Editing an antibody Fv against a Collinsella transcriptional regulator

The target is a LuxR C-terminal-related transcriptional regulator from Collinsella, possibly one domain of it.

Target sequence: MNDQSFKNVPNDYKLSNREAEVLRLVVLGKSNQEIADELFLAVDTVKTHIHNILVKTEQQNRTTLILHFWKR

Starting Fv, numbered sequentially along each chain: VH: EVQLVESGGGLVQPGGSLRLSCAASGFTYSSNSIHWVRQAPGKGLEWVASINLVTGRTSYADSVKGRFTISADTSKNTAYLQMNSLRAEDTAVYYCARYDVTELVDDDDFVTVPFAYWGQGTLVTVSS VL: DIQMTQSPSSLSASVGDRVTITCRASQSIIDALAWYQQKPGKAPKLLIYSASRLQSGVPSRFSGSRSGTDFTLTISSLQPEDFATYYCQQDYNNIITFGQGTKVEIK

Folding the sequences together gives this model.
Amino acid sequence: MNDQSFKNVPNDYKLSNREAEVLRLVVLGKSNQEIADELFLAVDTVKTHIHNILVKTEQQNRTTLILHFWKR
Amino acid sequence: EVQLVESGGGLVQPGGSLRLSCAASGFTYSSNSIHWVRQAPGKGLEWVASINLVTGRTSYADSVKGRFTISADTSKNTAYLQMNSLRAEDTAVYYCARYDVTELVDDDDFVTVPFAYWGQGTLVTVSS
Amino acid sequence: DIQMTQSPSSLSASVGDRVTITCRASQSIIDALAWYQQKPGKAPKLLIYSASRLQSGVPSRFSGSRSGTDFTLTISSLQPEDFATYYCQQDYNNIITFGQGTKVEIK
Repeated sequence: MNDQSFKNVPNDYKLSNREAEVLRLVVLGKSNQEIADELFLAVDTVKTHIHNILVKTEQQNRTTLILHFWKR
Repeated sequence: EVQLVESGGGLVQPGGSLRLSCAASGFTYSSNSIHWVRQAPGKGLEWVASINLVTGRTSYADSVKGRFTISADTSKNTAYLQMNSLRAEDTAVYYCARYDVTELVDDDDFVTVPFAYWGQGTLVTVSS
Repeated sequence: DIQMTQSPSSLSASVGDRVTITCRASQSIIDALAWYQQKPGKAPKLLIYSASRLQSGVPSRFSGSRSGTDFTLTISSLQPEDFATYYCQQDYNNIITFGQGTKVEIK
């Protein structure tokens, strides 16, 4: 696996550990249900994390999250 | 419901300072950045600065870097714009505005809705 | 920085006309584009976000579209209340940029 796909998320985003795990799986192209299954979470909990990730990272949607963090 | 009210505008001489306030009410954790956008008389909109109320990150337009400082007091639901070394070209109506993050009804995902909420604006005039 | 080139700077139109306003981004912004309407003495009002999504409460005669880095606001049948200035705005980076505005005037 190429580590460049998941380079450092700057601490100034202030993601929780769980939010960082969710973000990593979003960047890998996983669906909300796939993330929920992998992390043993309810889908609504994954959606709450995605909302918070968008707020903290100042990204517009799932596509801009993937493009912003994939390239890093 | 969200309301934004700006205050602190007025007349100031070049080189002077002024502090603007943006008081928010009805604010929720679903929208966590406050922005200042200005409009010189007869001119277009220019973004000035932002603060993320969750992370504390700030951003500034090049035209104001080093002169303006955005800050917030979350206990008062208020953001501030400290404006120093004011110039004639800083003359404008200053709006505060807020982003929102909302769930798409027909989708299992979230999207950022830019500047869904605006205050009424406060006028800053910089002249001798 | 990402430059937004908005055109035309002004136009004259009659009630019932189809009006088209464009913004071009200097690089890809995906769909991170919004359209605002502003009337004299008022704060701007959001019309369209994510290039093509209609904000709640905005009449369906307003629509937005994207072709690459070219973005279009269309008013399908101009109404008297639509005479205003329109701005596009991008927020793809953490730096926000507005187009210079398009004033829509009554012919």

All structures and binding effects described here are computed predictions rather than laboratory measurements.

1. Variant heavy-chain p.Glu103Ser + p.Phe110Tyr + light-chain p.Asp31Ser is predicted to behave as a weaker binder than the starting design, which remains the incumbent, the best design so far. In CDR-H3, Tyr110 lies against target Lys47 and His51 as phenylalanine does. The short serines, however, give up a salt bridge to target Lys47 and a hydrogen bond to target Asn61, with nothing in return.

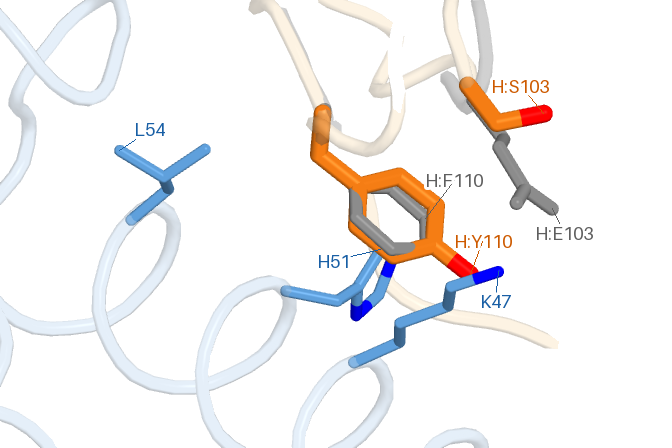
Heavy-chain p.Phe110Tyr + p.Glu103Ser near target Lys47, His51 and Leu54, with old side chains gray, new ones orange and target residues blue. The close-ups each come from a single predicted structure, whose polar contacts are dashed; some don't hold up in repeat predictions, and the text doesn't count them.

2. If heavy-chain p.Val54Asp + p.Arg57Phe + p.Asp108Trp is applied, predicted binding falls sharply, and the incumbent stays. No reliable complex emerges, so only the old contacts offer clues. The edits put a charge where Val54 meets target Val55 and Lys56, and remove the charges that pair with target Glu58 and Lys47.

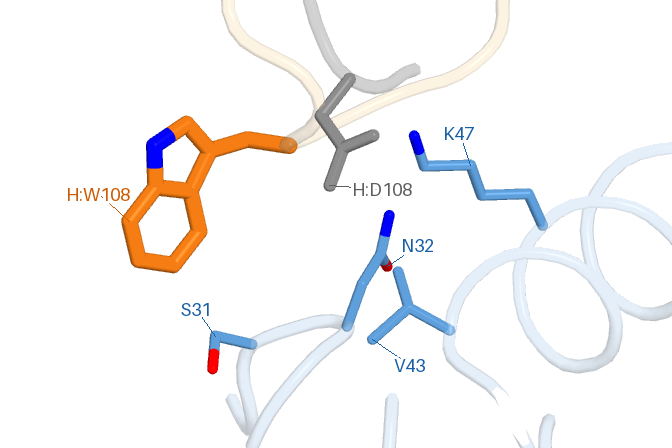
Heavy-chain p.Asp108Trp near target Ser31, Asn32, Val43 and Lys47.

3. The heavy-chain p.Phe110Trp + light-chain p.Asp91Tyr variant shows better predicted binding and becomes the incumbent. Trp110 keeps the contact with target His51, reaches Ile50 and hydrogen-bonds to the Lys47 backbone, as an indole can and a phenyl ring cannot. Tyr91 in CDR-L3 preserves the packing and backbone hydrogen bond with target Gln60, while light-chain Asp31 loses its bond to target Asn61. Tryptophan offers the more visible explanation, but neither edit is tested alone.

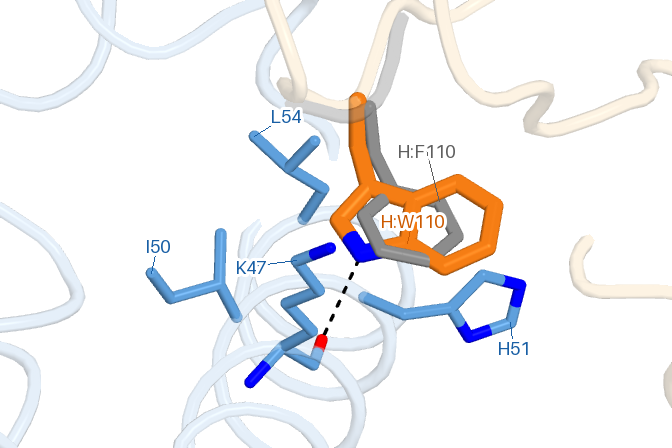
Heavy-chain p.Phe110Trp near target Lys47, Ile50, His51 and Leu54.

4. Applied to the incumbent, light-chain p.Tyr92Thr + p.Asn94Tyr is predicted to disfavor binding and is dropped. Thr92 retains the backbone hydrogen bond to target Gln60, and Tyr94 rests against target Glu58, which asparagine only grazes. These contacts do not explain the decline.

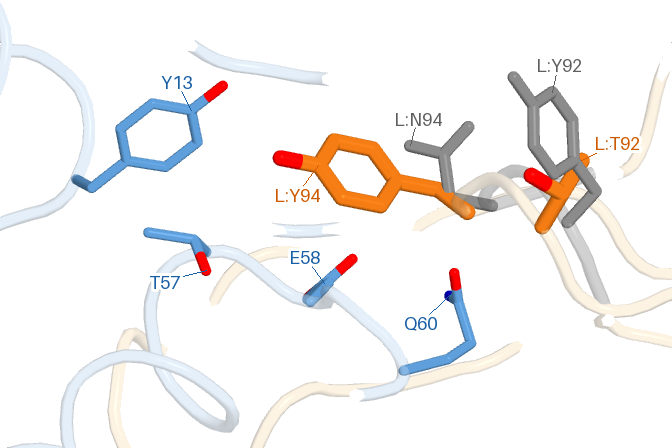
Light-chain p.Asn94Tyr + p.Tyr92Thr near target Tyr13, Thr57, Glu58 and Gln60.

5. Variant heavy-chain p.Arg57Tyr + light-chain p.Tyr92Asn + p.Asn94Leu is modelled as a compromised binder and is set aside. In the incumbent, Arg57 of CDR-H2 pairs with target Glu58, lies against Tyr13 and hydrogen-bonds to the backbones of Asp12 and Lys56. Neutral tyrosine sustains none of this. Asn92 also loses the bond to target Gln60, and the packing of Leu94 against target Glu58 apparently cannot compensate.

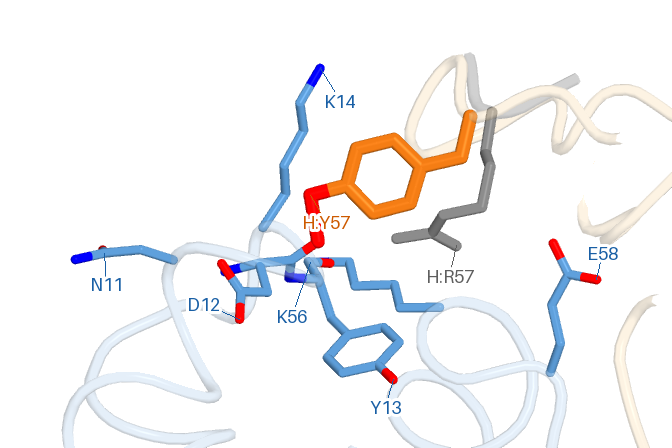
Heavy-chain p.Arg57Tyr near target Asn11, Asp12, Tyr13, Lys14, Lys56 and Glu58.

6. If heavy-chain p.Val101Asn + p.Thr112Tyr + light-chain p.Tyr91Thr is applied, computed binding drops steeply, so the edits are discarded. Tyr112 gains contacts with target His51, Leu54 and Val55, but Asn101 and Thr91 only brush target His51 and Gln60, respectively. Both salt bridges to target Lys47 also vanish, suggesting a disturbed CDR-H3 loop.

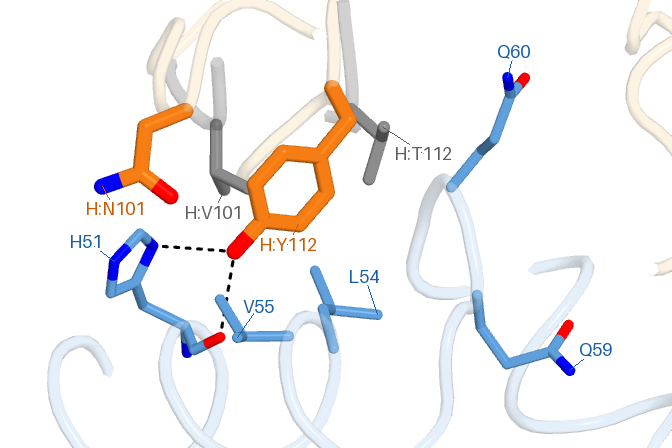
Heavy-chain p.Thr112Tyr + p.Val101Asn near target His51, Leu54, Val55, Gln59 and Gln60.

7. The heavy-chain p.Tyr29Trp + p.Arg57Gly + p.Val111Pro variant shows much poorer predicted binding and is not kept. Its placement on the target is uncertain. Glycine removes the side chain behind the Arg57 network, tryptophan enlarges a residue touching target His51, and proline constrains the backbone beside Trp110. Any of these could contribute.

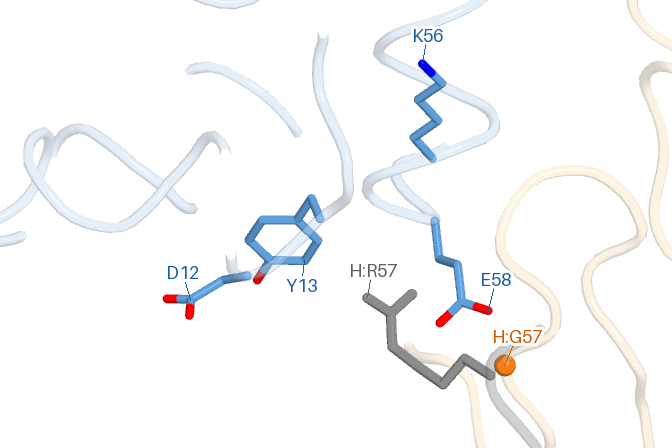
Heavy-chain p.Arg57Gly near target Asp12, Tyr13, Lys56 and Glu58.

8. Applied to the incumbent, heavy-chain p.Asn32Asp + p.Ser33Asn + p.Asp108Phe lowers predicted binding and is rejected. In CDR-H1, Asp32 loses asparagine's contact with target Val55, and Asn33 makes only glancing contacts. Phe108 trades the salt bridge with target Lys47 for a faint touch, plausibly a poor exchange beside a positive charge.

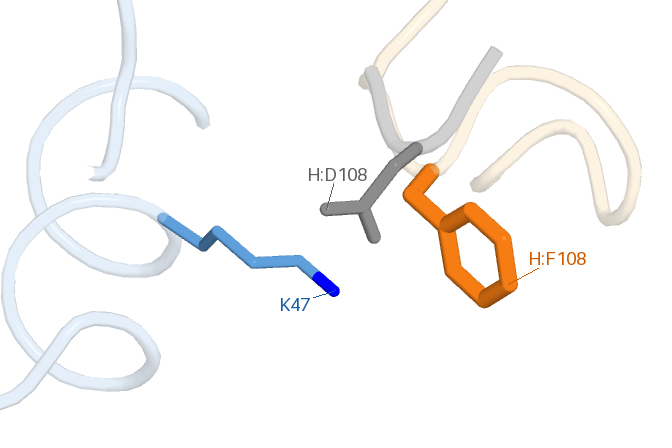
Heavy-chain p.Asp108Phe near target Lys47.

9. Variant heavy-chain p.Asp109Tyr + light-chain p.Ile30Tyr + p.Tyr91His is predicted to be a severely compromised binder, leaving the incumbent in place. Tyr109 still lies against target Arg62 but cannot form aspartate's salt bridge. Tyr30 settles against target Leu67, and His91 keeps the contacts with target Gln60. The lost charge may matter, though the contacts hardly explain so large a decline.

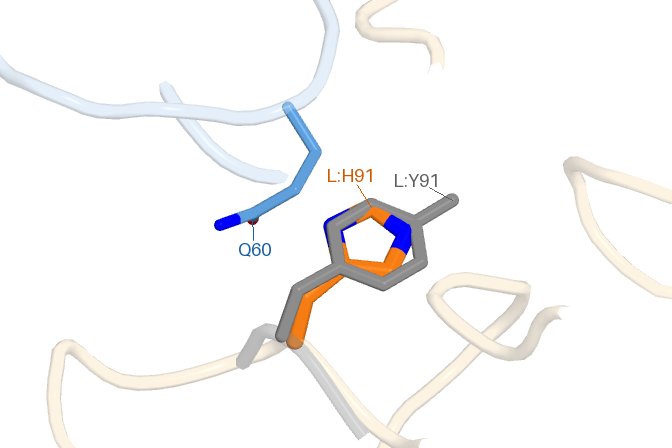
Light-chain p.Tyr91His near target Gln60.

10. If heavy-chain p.Trp110Phe + p.Thr112Ile + light-chain p.Ile30Val is applied, binding is expected to go down, and the incumbent stands. Restoring Phe110 forfeits the contact with target Ile50 and the bond to the Lys47 backbone. Ile112 holds target Gln60 but lacks threonine's hydroxyl for bonding to the Gln59 backbone, while Val30 stays marginal. The result supports tryptophan at heavy-chain 110 without isolating it.

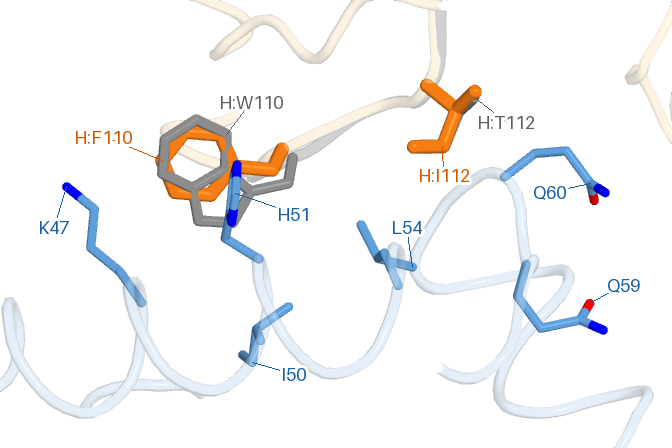
Heavy-chain p.Trp110Phe + p.Thr112Ile near target Lys47, Ile50, His51, Leu54, Gln59 and Gln60.

11. The heavy-chain p.Asp109Trp + light-chain p.Asn94Ile variant shows poorer predicted binding and is dropped. Trp109 spreads across target Val26, Ile50, Leu54, Asn61 and Arg62 and hydrogen-bonds to Asn32, while Ile94 meets target Glu58. A broader interface is thus not necessarily a better one. Crowding target Arg62 without an opposing charge is one possible cost.

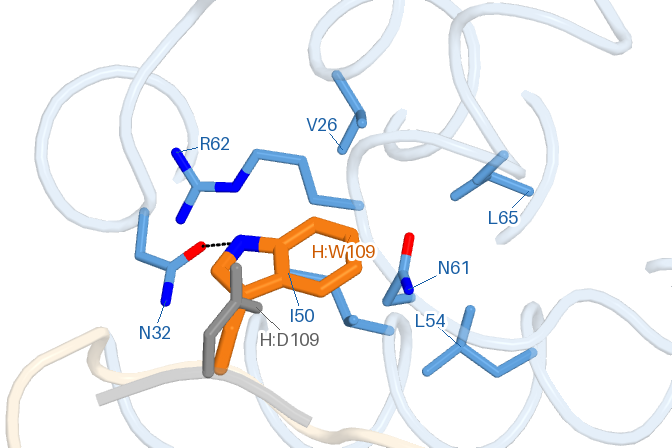
Heavy-chain p.Asp109Trp near target Val26, Asn32, Ile50, Leu54, Asn61, Arg62 and Leu65.

12. Applied to the incumbent, heavy-chain p.Thr55Asn + p.Thr112Asp + light-chain p.Tyr92Ser strongly disfavors predicted binding and is discarded. The complex cannot be modelled with confidence. All three original residues make hydrogen bonds through their backbones, Thr55 to target Lys14 and the others to target Gln60, so the new side chains may unsettle the loops presenting them.

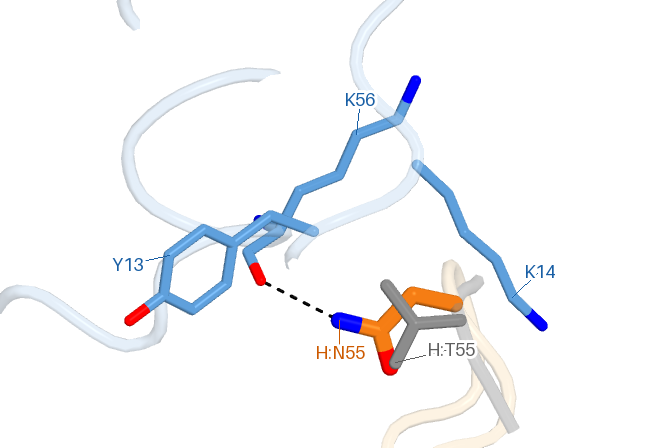
Heavy-chain p.Thr55Asn near target Tyr13, Lys14 and Lys56.

13. Variant heavy-chain p.Arg57Leu + p.Val101Ala behaves as a far weaker binder in the prediction and is not retained. Leu57 keeps the contact with target Tyr13 but none of arginine's polar bonds. The smaller Ala101 scarcely reaches target His51, and Trp110 loses target Ile50. Hydrophobic contact alone seems insufficient at heavy-chain 57, though alanine may share the cost.

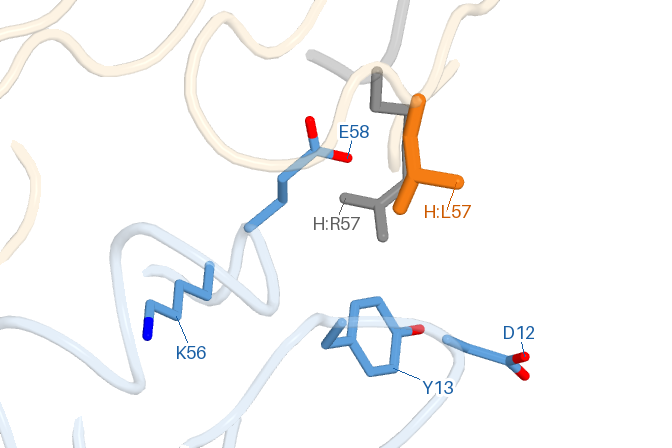
Heavy-chain p.Arg57Leu near target Asp12, Tyr13, Lys56 and Glu58.

14. If heavy-chain p.Arg57Pro + p.Asp109Asn + p.Thr112Asp is applied, predicted binding goes down greatly, and the incumbent remains. No dependable binding arrangement is found. The edits remove the charged partners of target Glu58 and Arg62 and put a carboxylate beside target Gln60, and their effects cannot be separated.

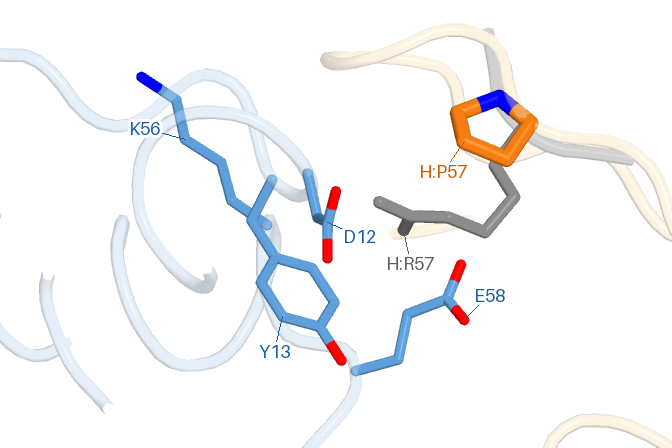
Heavy-chain p.Arg57Pro, laid onto the incumbent's pose, near target Asp12, Tyr13, Lys56 and Glu58.

15. The heavy-chain p.Trp110Leu + p.Val111Thr + p.Thr112Asp variant shows markedly poorer computed binding and is set aside. Leu110 covers target Lys47, Ile50 and His51 but lacks the indole's hydrogen bond. Thr111 gains a bond to the target Gln60 backbone as Asp112 loses the one to Gln59, and CDR-H2 loses contacts with target Tyr13 and Lys14. Aspartate at heavy-chain 112 again accompanies a large decline, hinting that negative charge fits badly there.

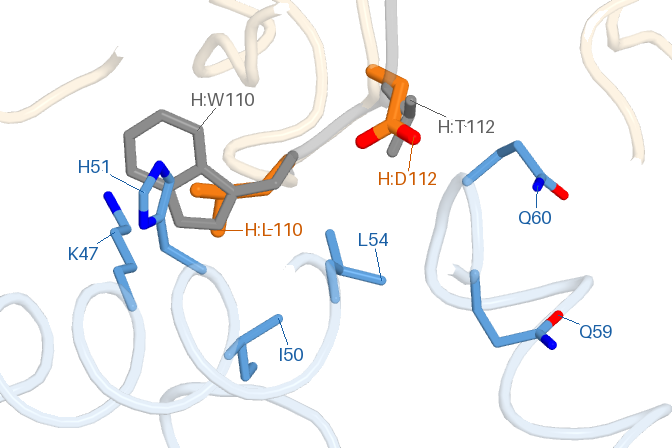
Heavy-chain p.Trp110Leu + p.Thr112Asp near target Lys47, Ile50, His51, Leu54, Gln59 and Gln60.

16. Applied to the incumbent, heavy-chain p.Asn52Arg + p.Thr55Ser + p.Asp108Asn is predicted to weaken binding greatly and is rejected. Arg52 gains a salt bridge with target Glu58 but loses the compact asparagine's bond to the Val55 backbone. Ser55 touches target Tyr13 instead of Lys14 and Lys56, and Asn108 reduces the target Lys47 salt bridge to a hydrogen bond. The new charge pair apparently does not repay these losses.

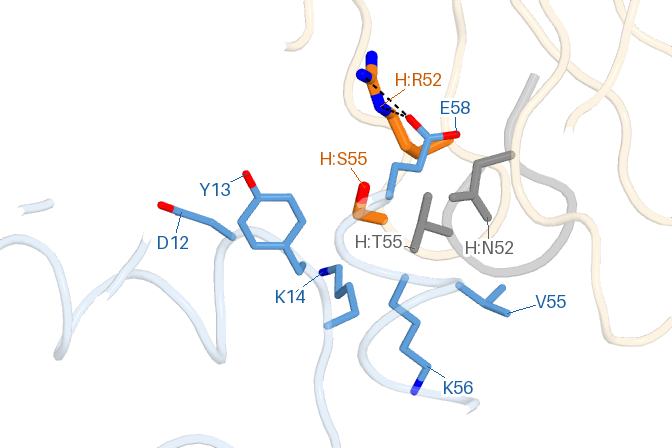
Heavy-chain p.Asn52Arg + p.Thr55Ser near target Asp12, Tyr13, Lys14, Val55, Lys56 and Glu58.

17. Variant heavy-chain p.Ser31Lys + p.Val101Tyr + p.Thr112Lys is predicted to behave as an improved binder and becomes the incumbent. Where valine touches only target His51, Tyr101 also covers Leu54 and Val55 and hydrogen-bonds to the backbones of Leu54 and Gln59. Lys112 gives up threonine's bond to target Gln59 but holds Gln60, and Lys31 just grazes target Val55. A hydroxyl-tipped ring plausibly suits this hydrophobic patch edged with backbone groups, although the credit belongs to the set.

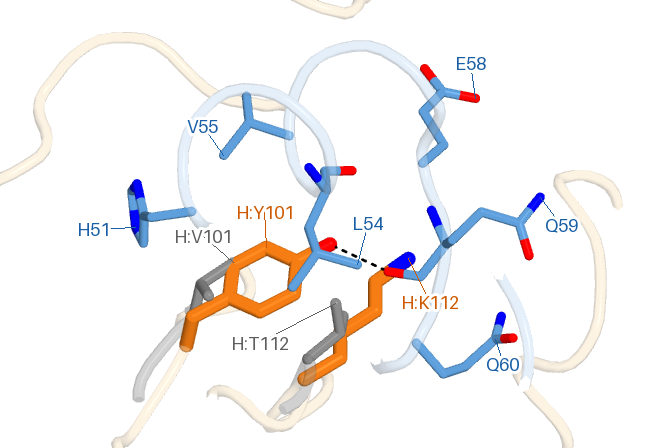
Heavy-chain p.Val101Tyr + p.Thr112Lys near target His51, Leu54, Val55, Glu58, Gln59 and Gln60.

18. If heavy-chain p.Glu103Phe + p.Asp109Glu + light-chain p.Ile30Leu is applied, predicted binding goes up, and this design becomes the incumbent. Phe103 replaces a salt bridge with packing against target Lys47, perhaps using the lysine's hydrocarbon stem, which serine in design 1 does not. Heavy-chain Asp108 still pairs with that lysine and gains a hydrogen bond to target Asn32. Glu109 keeps the negative charge but loses the bridge to target Arg62, and Leu30 remains peripheral. Neither salt bridge is therefore indispensable in this combination.

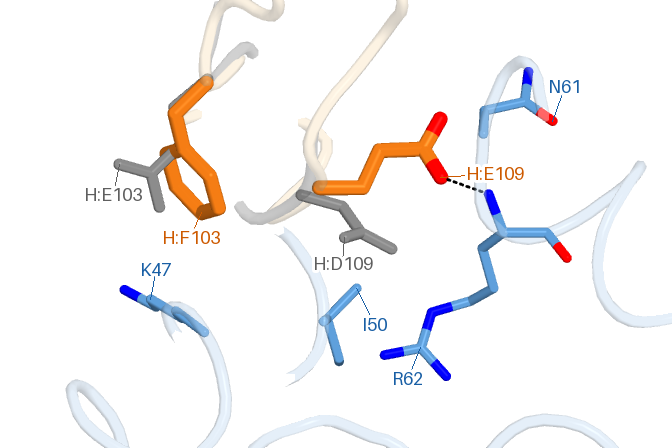
Heavy-chain p.Asp109Glu + p.Glu103Phe near target Lys47, Ile50, Asn61 and Arg62.

Design 18, which carries the edits of designs 3 and 17 as well as its own, is the best overall. It is predicted to bind far better than the starting design, through a confidently modelled interface.

Final sequence: VH: EVQLVESGGGLVQPGGSLRLSCAASGFTYSKNSIHWVRQAPGKGLEWVASINLVTGRTSYADSVKGRFTISADTSKNTAYLQMNSLRAEDTAVYYCARYDYTFLVDDDEWVKVPFAYWGQGTLVTVSS VL: DIQMTQSPSSLSASVGDRVTITCRASQSILDALAWYQQKPGKAPKLLIYSASRLQSGVPSRFSGSRSGTDFTLTISSLQPEDFATYYCQQYYNNIITFGQGTKVEIK

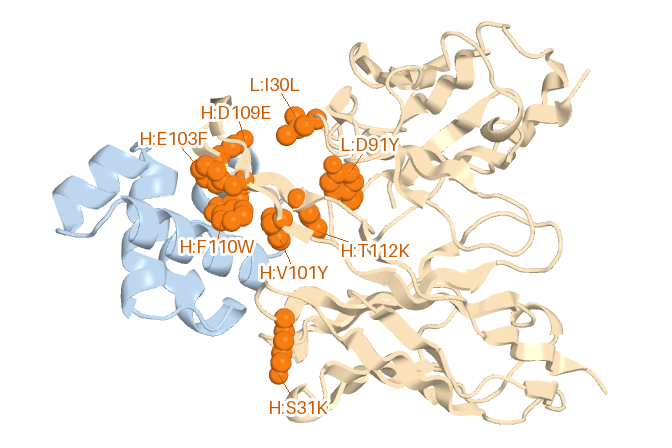
The final complex, with the target pale blue, the binder pale orange and side chains that differ from the start as orange spheres.

The predictions favor aromatic side chains that also donate hydrogen bonds on the target helix from Lys47 to Val55, namely heavy-chain Trp110 and Tyr101. Target Lys47 appears to suit a charge partner, heavy-chain Asp108, together with a packing partner, Phe103. Target Gln60 is held by backbone hydrogen bonds from heavy-chain Lys112 and light-chain Tyr91 and Tyr92. In CDR-H2, the favored residues are compact polar Asn52 at target Val55 and Glu58, Thr55 at target Lys14 and Lys56, and long, cationic Arg57 at target Asp12 and Tyr13.

The predictions disfavor designs that replace heavy-chain Arg57, neutralize heavy-chain 108 or 109, put small residues at heavy-chain 101 or aspartate at 112, or add hydrophobic bulk at light-chain 94 beside target Glu58. Because every design combines edits, these preferences remain inferences from recurring patterns.